# A minibinder against the invasion protein, mutation by mutation

The starting design is a 68-residue minibinder that lays its third strand alongside a strand of its target, the invasion protein, and rests a helix across the target's sheet. All structures and binding effects described here are computed, not measured.

Target sequence: MTCTLNRLWKAFLLIFAVTGGANGSPAQEAAKTVAPLHEVYGSWQVACAALAKTGDAVAAVKPLCAIAQIQLEEKTRKLAMSAEFRLDDAARPDRLSGVLVMPFGLAVTKLFSVKSGNIRLQEVQVSTCLPVGCIVSFTPFVELASALKAEQTLTIEAPDLEGRIISFQLQGKGFAEALKRLENLR

Starting design: GELTMEAEIQGKNRVKVTVKLPDGDILTMETDFEYDEDDDVDPDDPEFREQLKQYGMLMMLPIIRALQ

Structure prediction before any mutation:
């Protein structure tokens, strides 16, 4: 199978998550009824995984979607930071799960502050670090989600290993539209 | 069946991730990184390409977990 090199690479990523498969991917023929979705709303994109179920009656598309903001470092082109939000599978459409992917070199044992101006909205903490970056999993407080819906730019302040405060910006422009789209796609 | 995951670069800054679930269902997602072309990024740099693939796979993992 043409994915042998990717399996070794994926095994490096997924030391604890994925058992290596021996097969090729026969995913080819569901393509016409399964369309990935990617839409941009201001600084946010809506990305959907298209689910093609095996079965007779239905090549039904069941989109599983998230909204994301992805920033690259200007000089190195490495991931500077990304933020993703998805809806929990609950009856409360404003209930979100959040994930930040942040660069290495931060003091991961310290709390990071998410702020609007001088007002701290929430403190978050790194859950784990992977080869792609350090992962912050959190449930956004209502105040944080409301600030993004109001198109405010948020600052994430994180200490580095020398105690200097490194700031990242999270743009609110387009968040309300992307979130509404996410809710309609559920 | 078994779960398999592949990532393919789709140009300078786009990655397509395909997951075959154990029951044969297929998940596919495409996403973008933005970068400034003035920074002389080599899109063929193996380190950069690995970062794109890892990001795509990481974005797919929460969706896979939501199915379980």
């Amino acid at each position: 199978m043409t994915c042998t090199l990717n399996r070794l690479w994926k095994a490096f990523l997924l030391i604890f998550a994925v058992t290596g498969g021996a097969n090729g991917s026969p995913a080819q023929e569901a393509a016409k009824t399964v369309a990935p979705l990617h839409e941009v709303y201001g600084s946010w994109q809506v990305a959907c995984a298209a689910l093609a179920k095996t079965g007779d009656a239905v090549a039904a598309v069941k989109p599983l979607c998230a909204i994301a903001q992805i920033q690259l470092e200007e000089k190195t082109r490495k991931l500077a930071m990304s933020a993703e939000f998805r809806l929990d599978d609950a009856a409360r459409p404003d209930r979100l799960s959040g994930v930040l992917v942040m660069p290495f070199g931060l003091a991961v044992t310290k709390l990071f502050s998410v702020k609007s101006g001088n007002i701290r909205l929430q403190e978050v903490q790194v859950s784990t670090c992977l080869p792609v970056g350090c992962i912050v999993s959190f449930t956004p407080f209502v105040e944080l989600a409301s600030a993004l819906k109001a198109e405010q730019t948020l600052t994430i302040e994180a200490p580095d290993l020398e105690g200097r405060i490194i700031s990242f910006q999270l743009q609110g422009k387009g968040f309300a539209e992307a979130l509404k789209r996410l809710e309609n796609l559920r | 069946g078994e779960l398999t995951m592949e990532a393919e670069i789709q140009g300078k800054n786009r990655v397509k991730v395909t997951v075959k679930l154990p029951d044969g269902d297929i998940l596919t997602m495409e996403t973008d990184f933005e970068y400034d072309e003035d920074d002389d990024v080599d899109p063929d740099d193996p380190e950069f390409r690995e970062q794109l693939k890892q990001y795509g796979m990481l974005m797919m993992l929460p969706i896979i977990r939501a199915l379980q």

Binder I26 and T28 pair their backbones with target A52 and A50, while binder D25 forms a salt bridge with target K53. From the helix, Y55, L58 and I63 reach target I70, V101 and L64, respectively. A binder loop between strand and helix passes target R77.

Each step mutates the template, meaning the best binder so far.

## The pairing strand and its surroundings

Step 1. Binder D32, on the pairing strand, only grazes target H38 and Q45. What does D32I do?

Result: It is expected to help, and the variant becomes the template. The binder shifts, setting I32 against target F16 and T31 against target H38, while D39 loses its salt bridge to target R77. A nonpolar, strand-favoring side chain may suit this position better than aspartate.

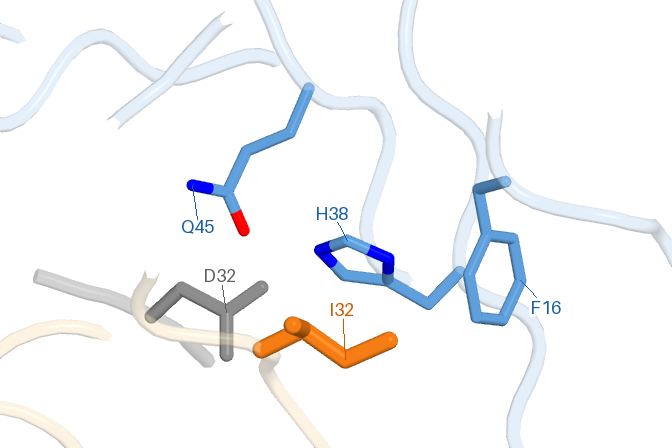
D32I, with the old side chain in gray, the new one in orange, and target F16, H38 and Q45 in blue. Throughout, dashed lines are the polar contacts of just the one model drawn; only those that persist from model to model count as bonds in the text.

Step 2. Binder T28 pairs with target A50, E34 and Y35 skim the region around target A11, and D45 has no lasting contact. How does T28W/E34F/Y35W/D45W fare?

Result: It scores far below the template and is dropped. None of the new residues can be placed reliably. So much aromatic bulk may disturb the strand and loop, but no single mutation can be blamed.

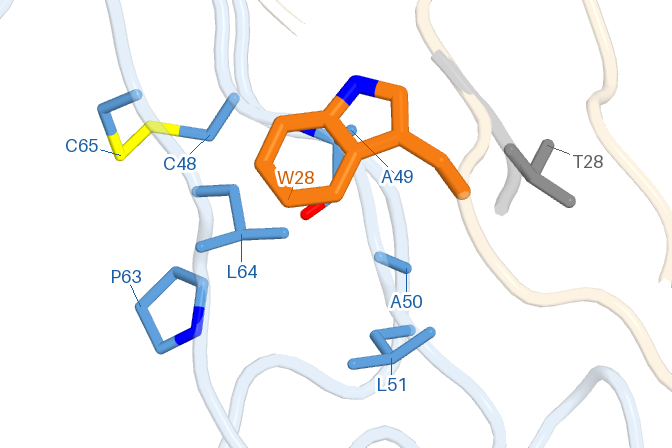
T28W, laid onto the earlier pose, near target A49, A50, L51 and L64.

Step 3. Binder I26 pairs with target A52, and L58 rests on target L79 and V101, while D39 and Q54 now lack steady partners. What about I26F/D39A/Q54I/L58I?

Result: The variant underperforms in silico, so the template stays. Its pose is uncertain, leaving no contacts to explain the loss. Possibly the helix tolerates the β-branched isoleucines poorly.

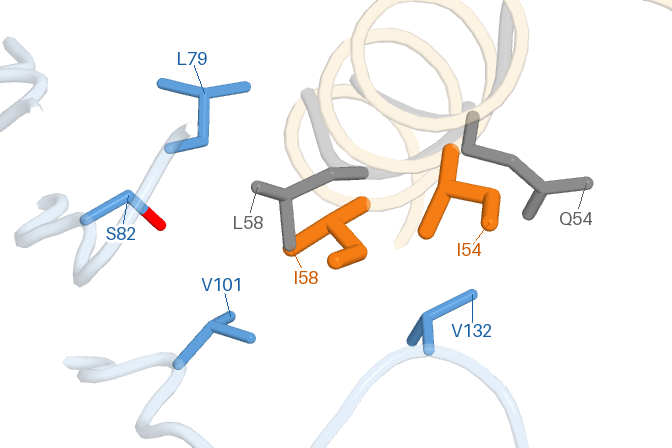
L58I and Q54I with target L79, S82, V101 and V132.

Step 4. Binder F48, on the helix, leans on target R77. Does the hydroxyl added by F48Y matter?

Result: The two rank about the same, and the template is kept. Y48 holds no steady contact, which suggests that the original packing contributes little.

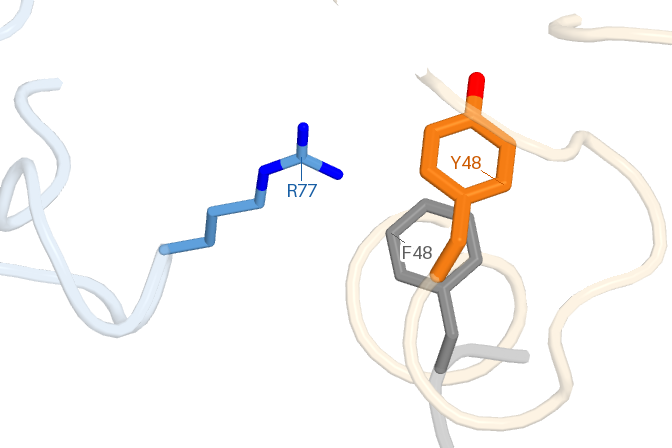
F48Y beside target R77.

Step 5. Binder E34, in the loop, brushes target A11, F12 and L14. What happens when E34D shortens it?

Result: The prediction hardly moves, and E34 stays. D34 meets target F12, while binder T31 and I32 leave target H38 and F16. These changes may offset each other, or all may be minor.

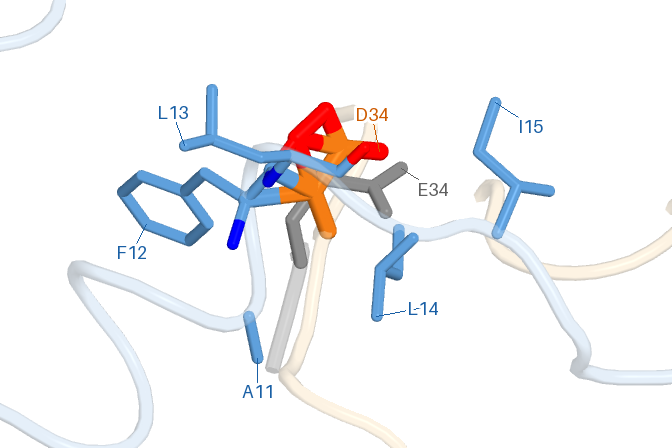
E34D near target A11, F12 and L14, with the old binder laid onto the new pose.

Step 6. Binder L27 lies against target L51. What follows when L27G removes the side chain?

Result: The mutation is expected to hurt and is not kept. No dependable pose emerges. Glycine offers no hydrophobic packing and makes a backbone more flexible, either of which could weaken the strand pairing.

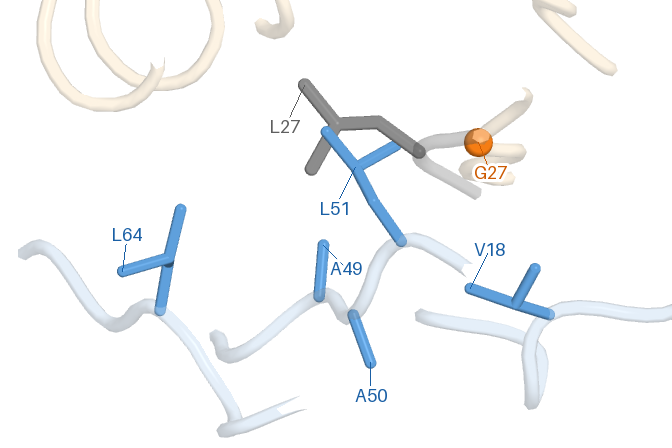
L27G with target A49, A50, L51 and L64.

Step 7. Binder L27 covers target L51, and M59 covers target A68 and I70. In the loop, E34 makes only glancing contact and D38 nothing steady. Where does L27F/E34F/D38P/M59G land?

Result: It comes out far behind in the prediction and is discarded. Its placement is unreliable. Glycine in the helix is one suspect, and E34F, shared with step 2, is another, but neither is isolated.

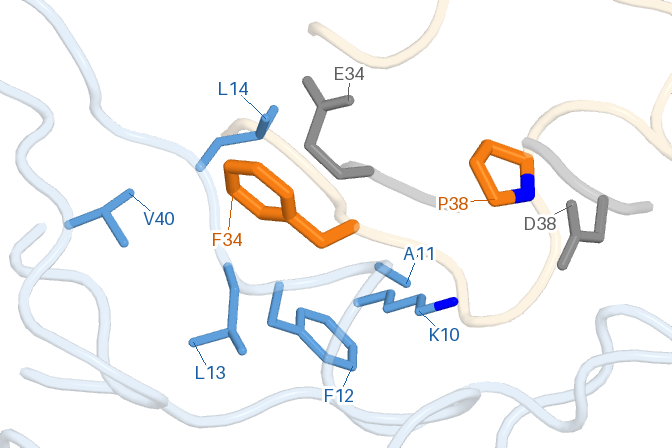
E34F and D38P, laid onto the earlier pose, near target A11, F12, L14 and V40.

## The helix across the target's sheet

Step 8. Binder R65 hydrogen-bonds to target S137. What is the effect of R65Q, which is shorter and uncharged?

Result: It scores about level with the template, which stands. Q65 finds no regular partner, and some packing elsewhere is lost, so the bond to target S137 appears dispensable.

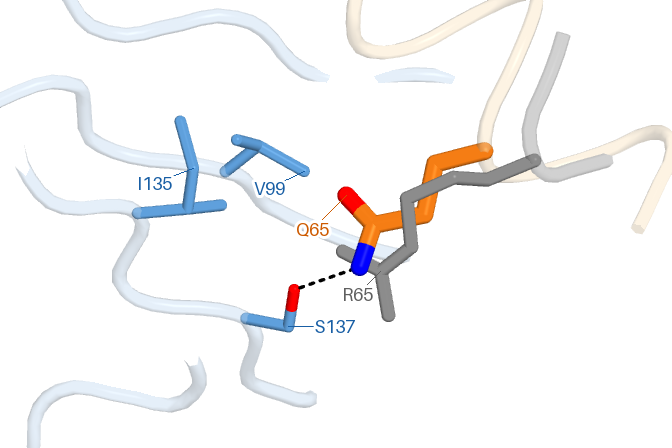
R65Q with target V99, I135 and S137.

Step 9. Binder F48 sits against the positively charged target R77. How does an acid, F48E, compare?

Result: The ranking is essentially unchanged, and so is the template. E48 forms a salt bridge with target R77, while binder I32 leaves target F16. The ion pair may only repay the cost of drawing its charges away from water.

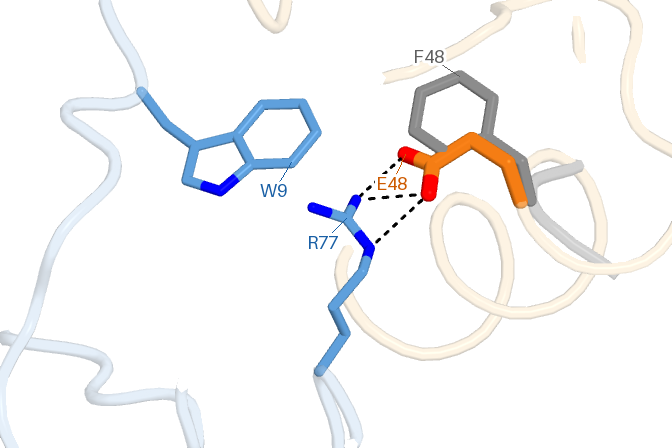
F48E near target W9 and R77, with the old binder laid onto the new pose.

Step 10. Binder M59 touches the nonpolar target residues A68 and I70. What happens when M59R puts a charge there?

Result: The variant scores far above the template and replaces it. R59 lies against target E84, forms a salt bridge with it, and makes a backbone hydrogen bond to target R86. The pose shifts, bringing binder F33 to target L72, E47 to target K78, and Q51 to the backbone of target L79. Arginine probably succeeds by complementing an acid set among the sheet's nonpolar residues, though the repositioning may contribute too.

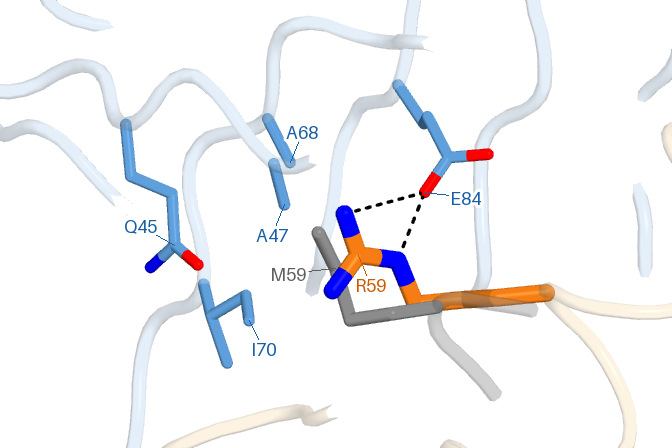
M59R with target Q45, A68, I70 and E84.

Step 11. Binder I63 now contacts target A49, L64 and R86, and F48 still meets target R77. Binder E6 and R65 have no stable partners. What comes of E6R/F48Y/I63F/R65M?

Result: It outperforms the template in silico, and all four mutations are carried forward. In a shifted pose, F63 spreads over target A49, L64, C65 and A66, and M65 reaches target V99 and I135. R6 remains unengaged, and Y48 only grazes target R77. Broader hydrophobic coverage is a plausible reason, although this step cannot divide the credit.

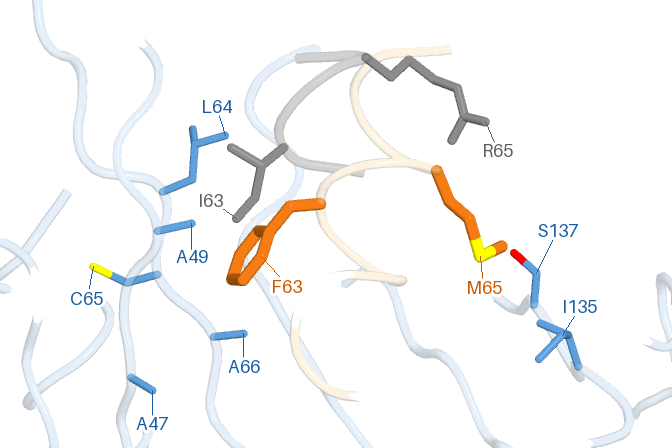
I63F and R65M with target A49, L64, C65, A66 and I135.

## Where helix and strand meet the target together

Step 12. Binder Q51 hydrogen-bonds to target R77 and the backbone of target T76. P62 rests on target E84, F63 on the patch around target L64, and the binder's A66 on target R86. How does Q51E/P62M/F63I/A66L do?

Result: It ranks far worse and is set aside. E51 forms a salt bridge with target R77, and M62 and L66 both reach target E84 and V99. However, the binder shifts, and I63 scarcely reaches its patch. The larger residues may push the helix out of its seat despite adding contacts.

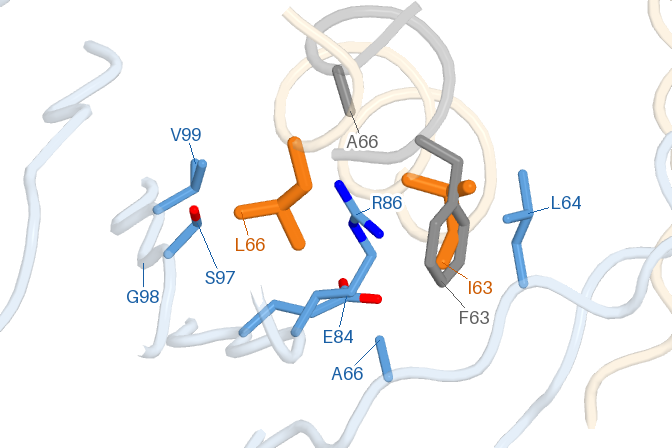
A66L and F63I near target L64, E84, R86 and V99, with the old binder laid onto the new pose.

Step 13. Binder L27 contacts target A49 and L51, M29 lies along target A47 to A49, and M60 brushes target A49. Q51 bonds to target T76 and R77. What does L27M/M29Y/Q51E/M60L bring?

Result: The prediction puts it far behind, and the template holds. M27, Y29 and L60 keep the same partners, while E51 trades the glutamine's hydrogen bonds for a salt bridge with target R77. As the pose shifts, binder M65 and L67 leave target V99 and L51. Q51E, shared with step 12, is a suspect, but the contacts do not settle the cause.

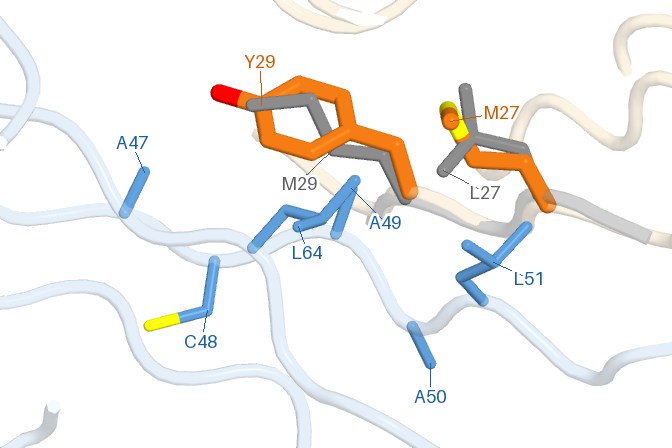
L27M and M29Y near target A47, C48, A49 and L51, with the old binder laid onto the new pose.

Step 14. Binder F63 covers target A49, L64, C65 and A66. What does the reversal F63I do alone?

Result: It scores below the template, so F63 stays. I63 retains target A49 and L64 but misses C65 and A66. This isolates a benefit of phenylalanine, probably its wider reach across the patch.

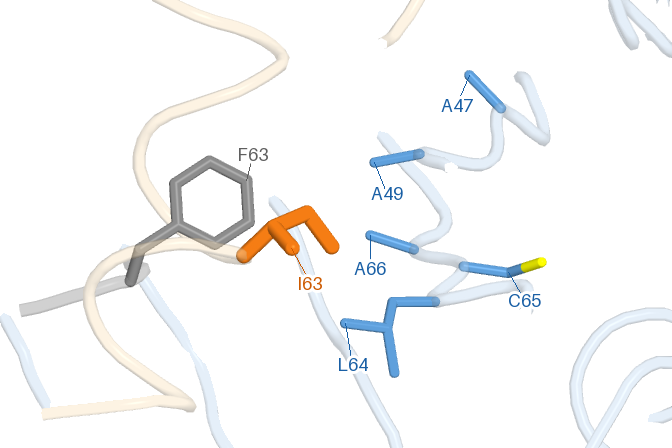
F63I with target A49, L64, C65 and A66.

Step 15. Binder L58 nestles among target L79, V101 and V132. How does the more flexible L58M compare?

Result: It comes out about even in the prediction and is not adopted. M58 touches the same residues, suggesting that either hydrophobic side chain serves.

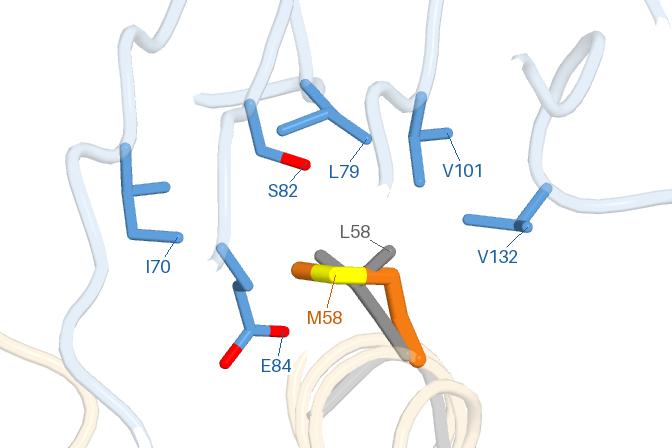
L58M near target L79, V101 and V132, with the old binder laid onto the new pose.

## The whole interface

The best design is the template from step 11. It carries E6R/D32I/F48Y/M59R/I63F/R65M, ranks far better than the start, and has a confidently predicted interface.

Final design: GELTMRAEIQGKNRVKVTVKLPDGDILTMETIFEYDEDDDVDPDDPEYREQLKQYGMLRMLPFIMALQ

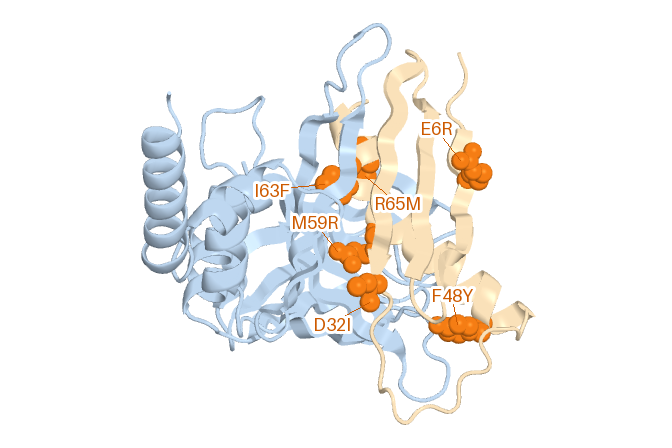
The final complex, with the target in pale blue, the binder in pale orange, and side chains that differ from the start as orange spheres.

The predictions favor a binder strand whose backbone pairs with target A50 and A52, with leucine at binder position 27 covering target L51 and isoleucine rather than aspartate at 32. On the helix, the clearest preference is arginine at 59, facing target E84. Around it, they favor phenylalanine at 63 over the patch at target L64, and leucine or methionine at 58 against target L79, V101 and V132. Methionine at 65 fits target V99 and I135, though its own contribution is untested.

Binder position 48 accepts phenylalanine, tyrosine or glutamate, and 34 accepts either acid. The predictions disfavor glycine at 27 and a return to isoleucine at 63. With less certainty about the individual culprits, they also argue against combinations that load the strand and loop with aromatics, put glycine or extra isoleucines in the helix, or pair Q51E with repacking of the interface.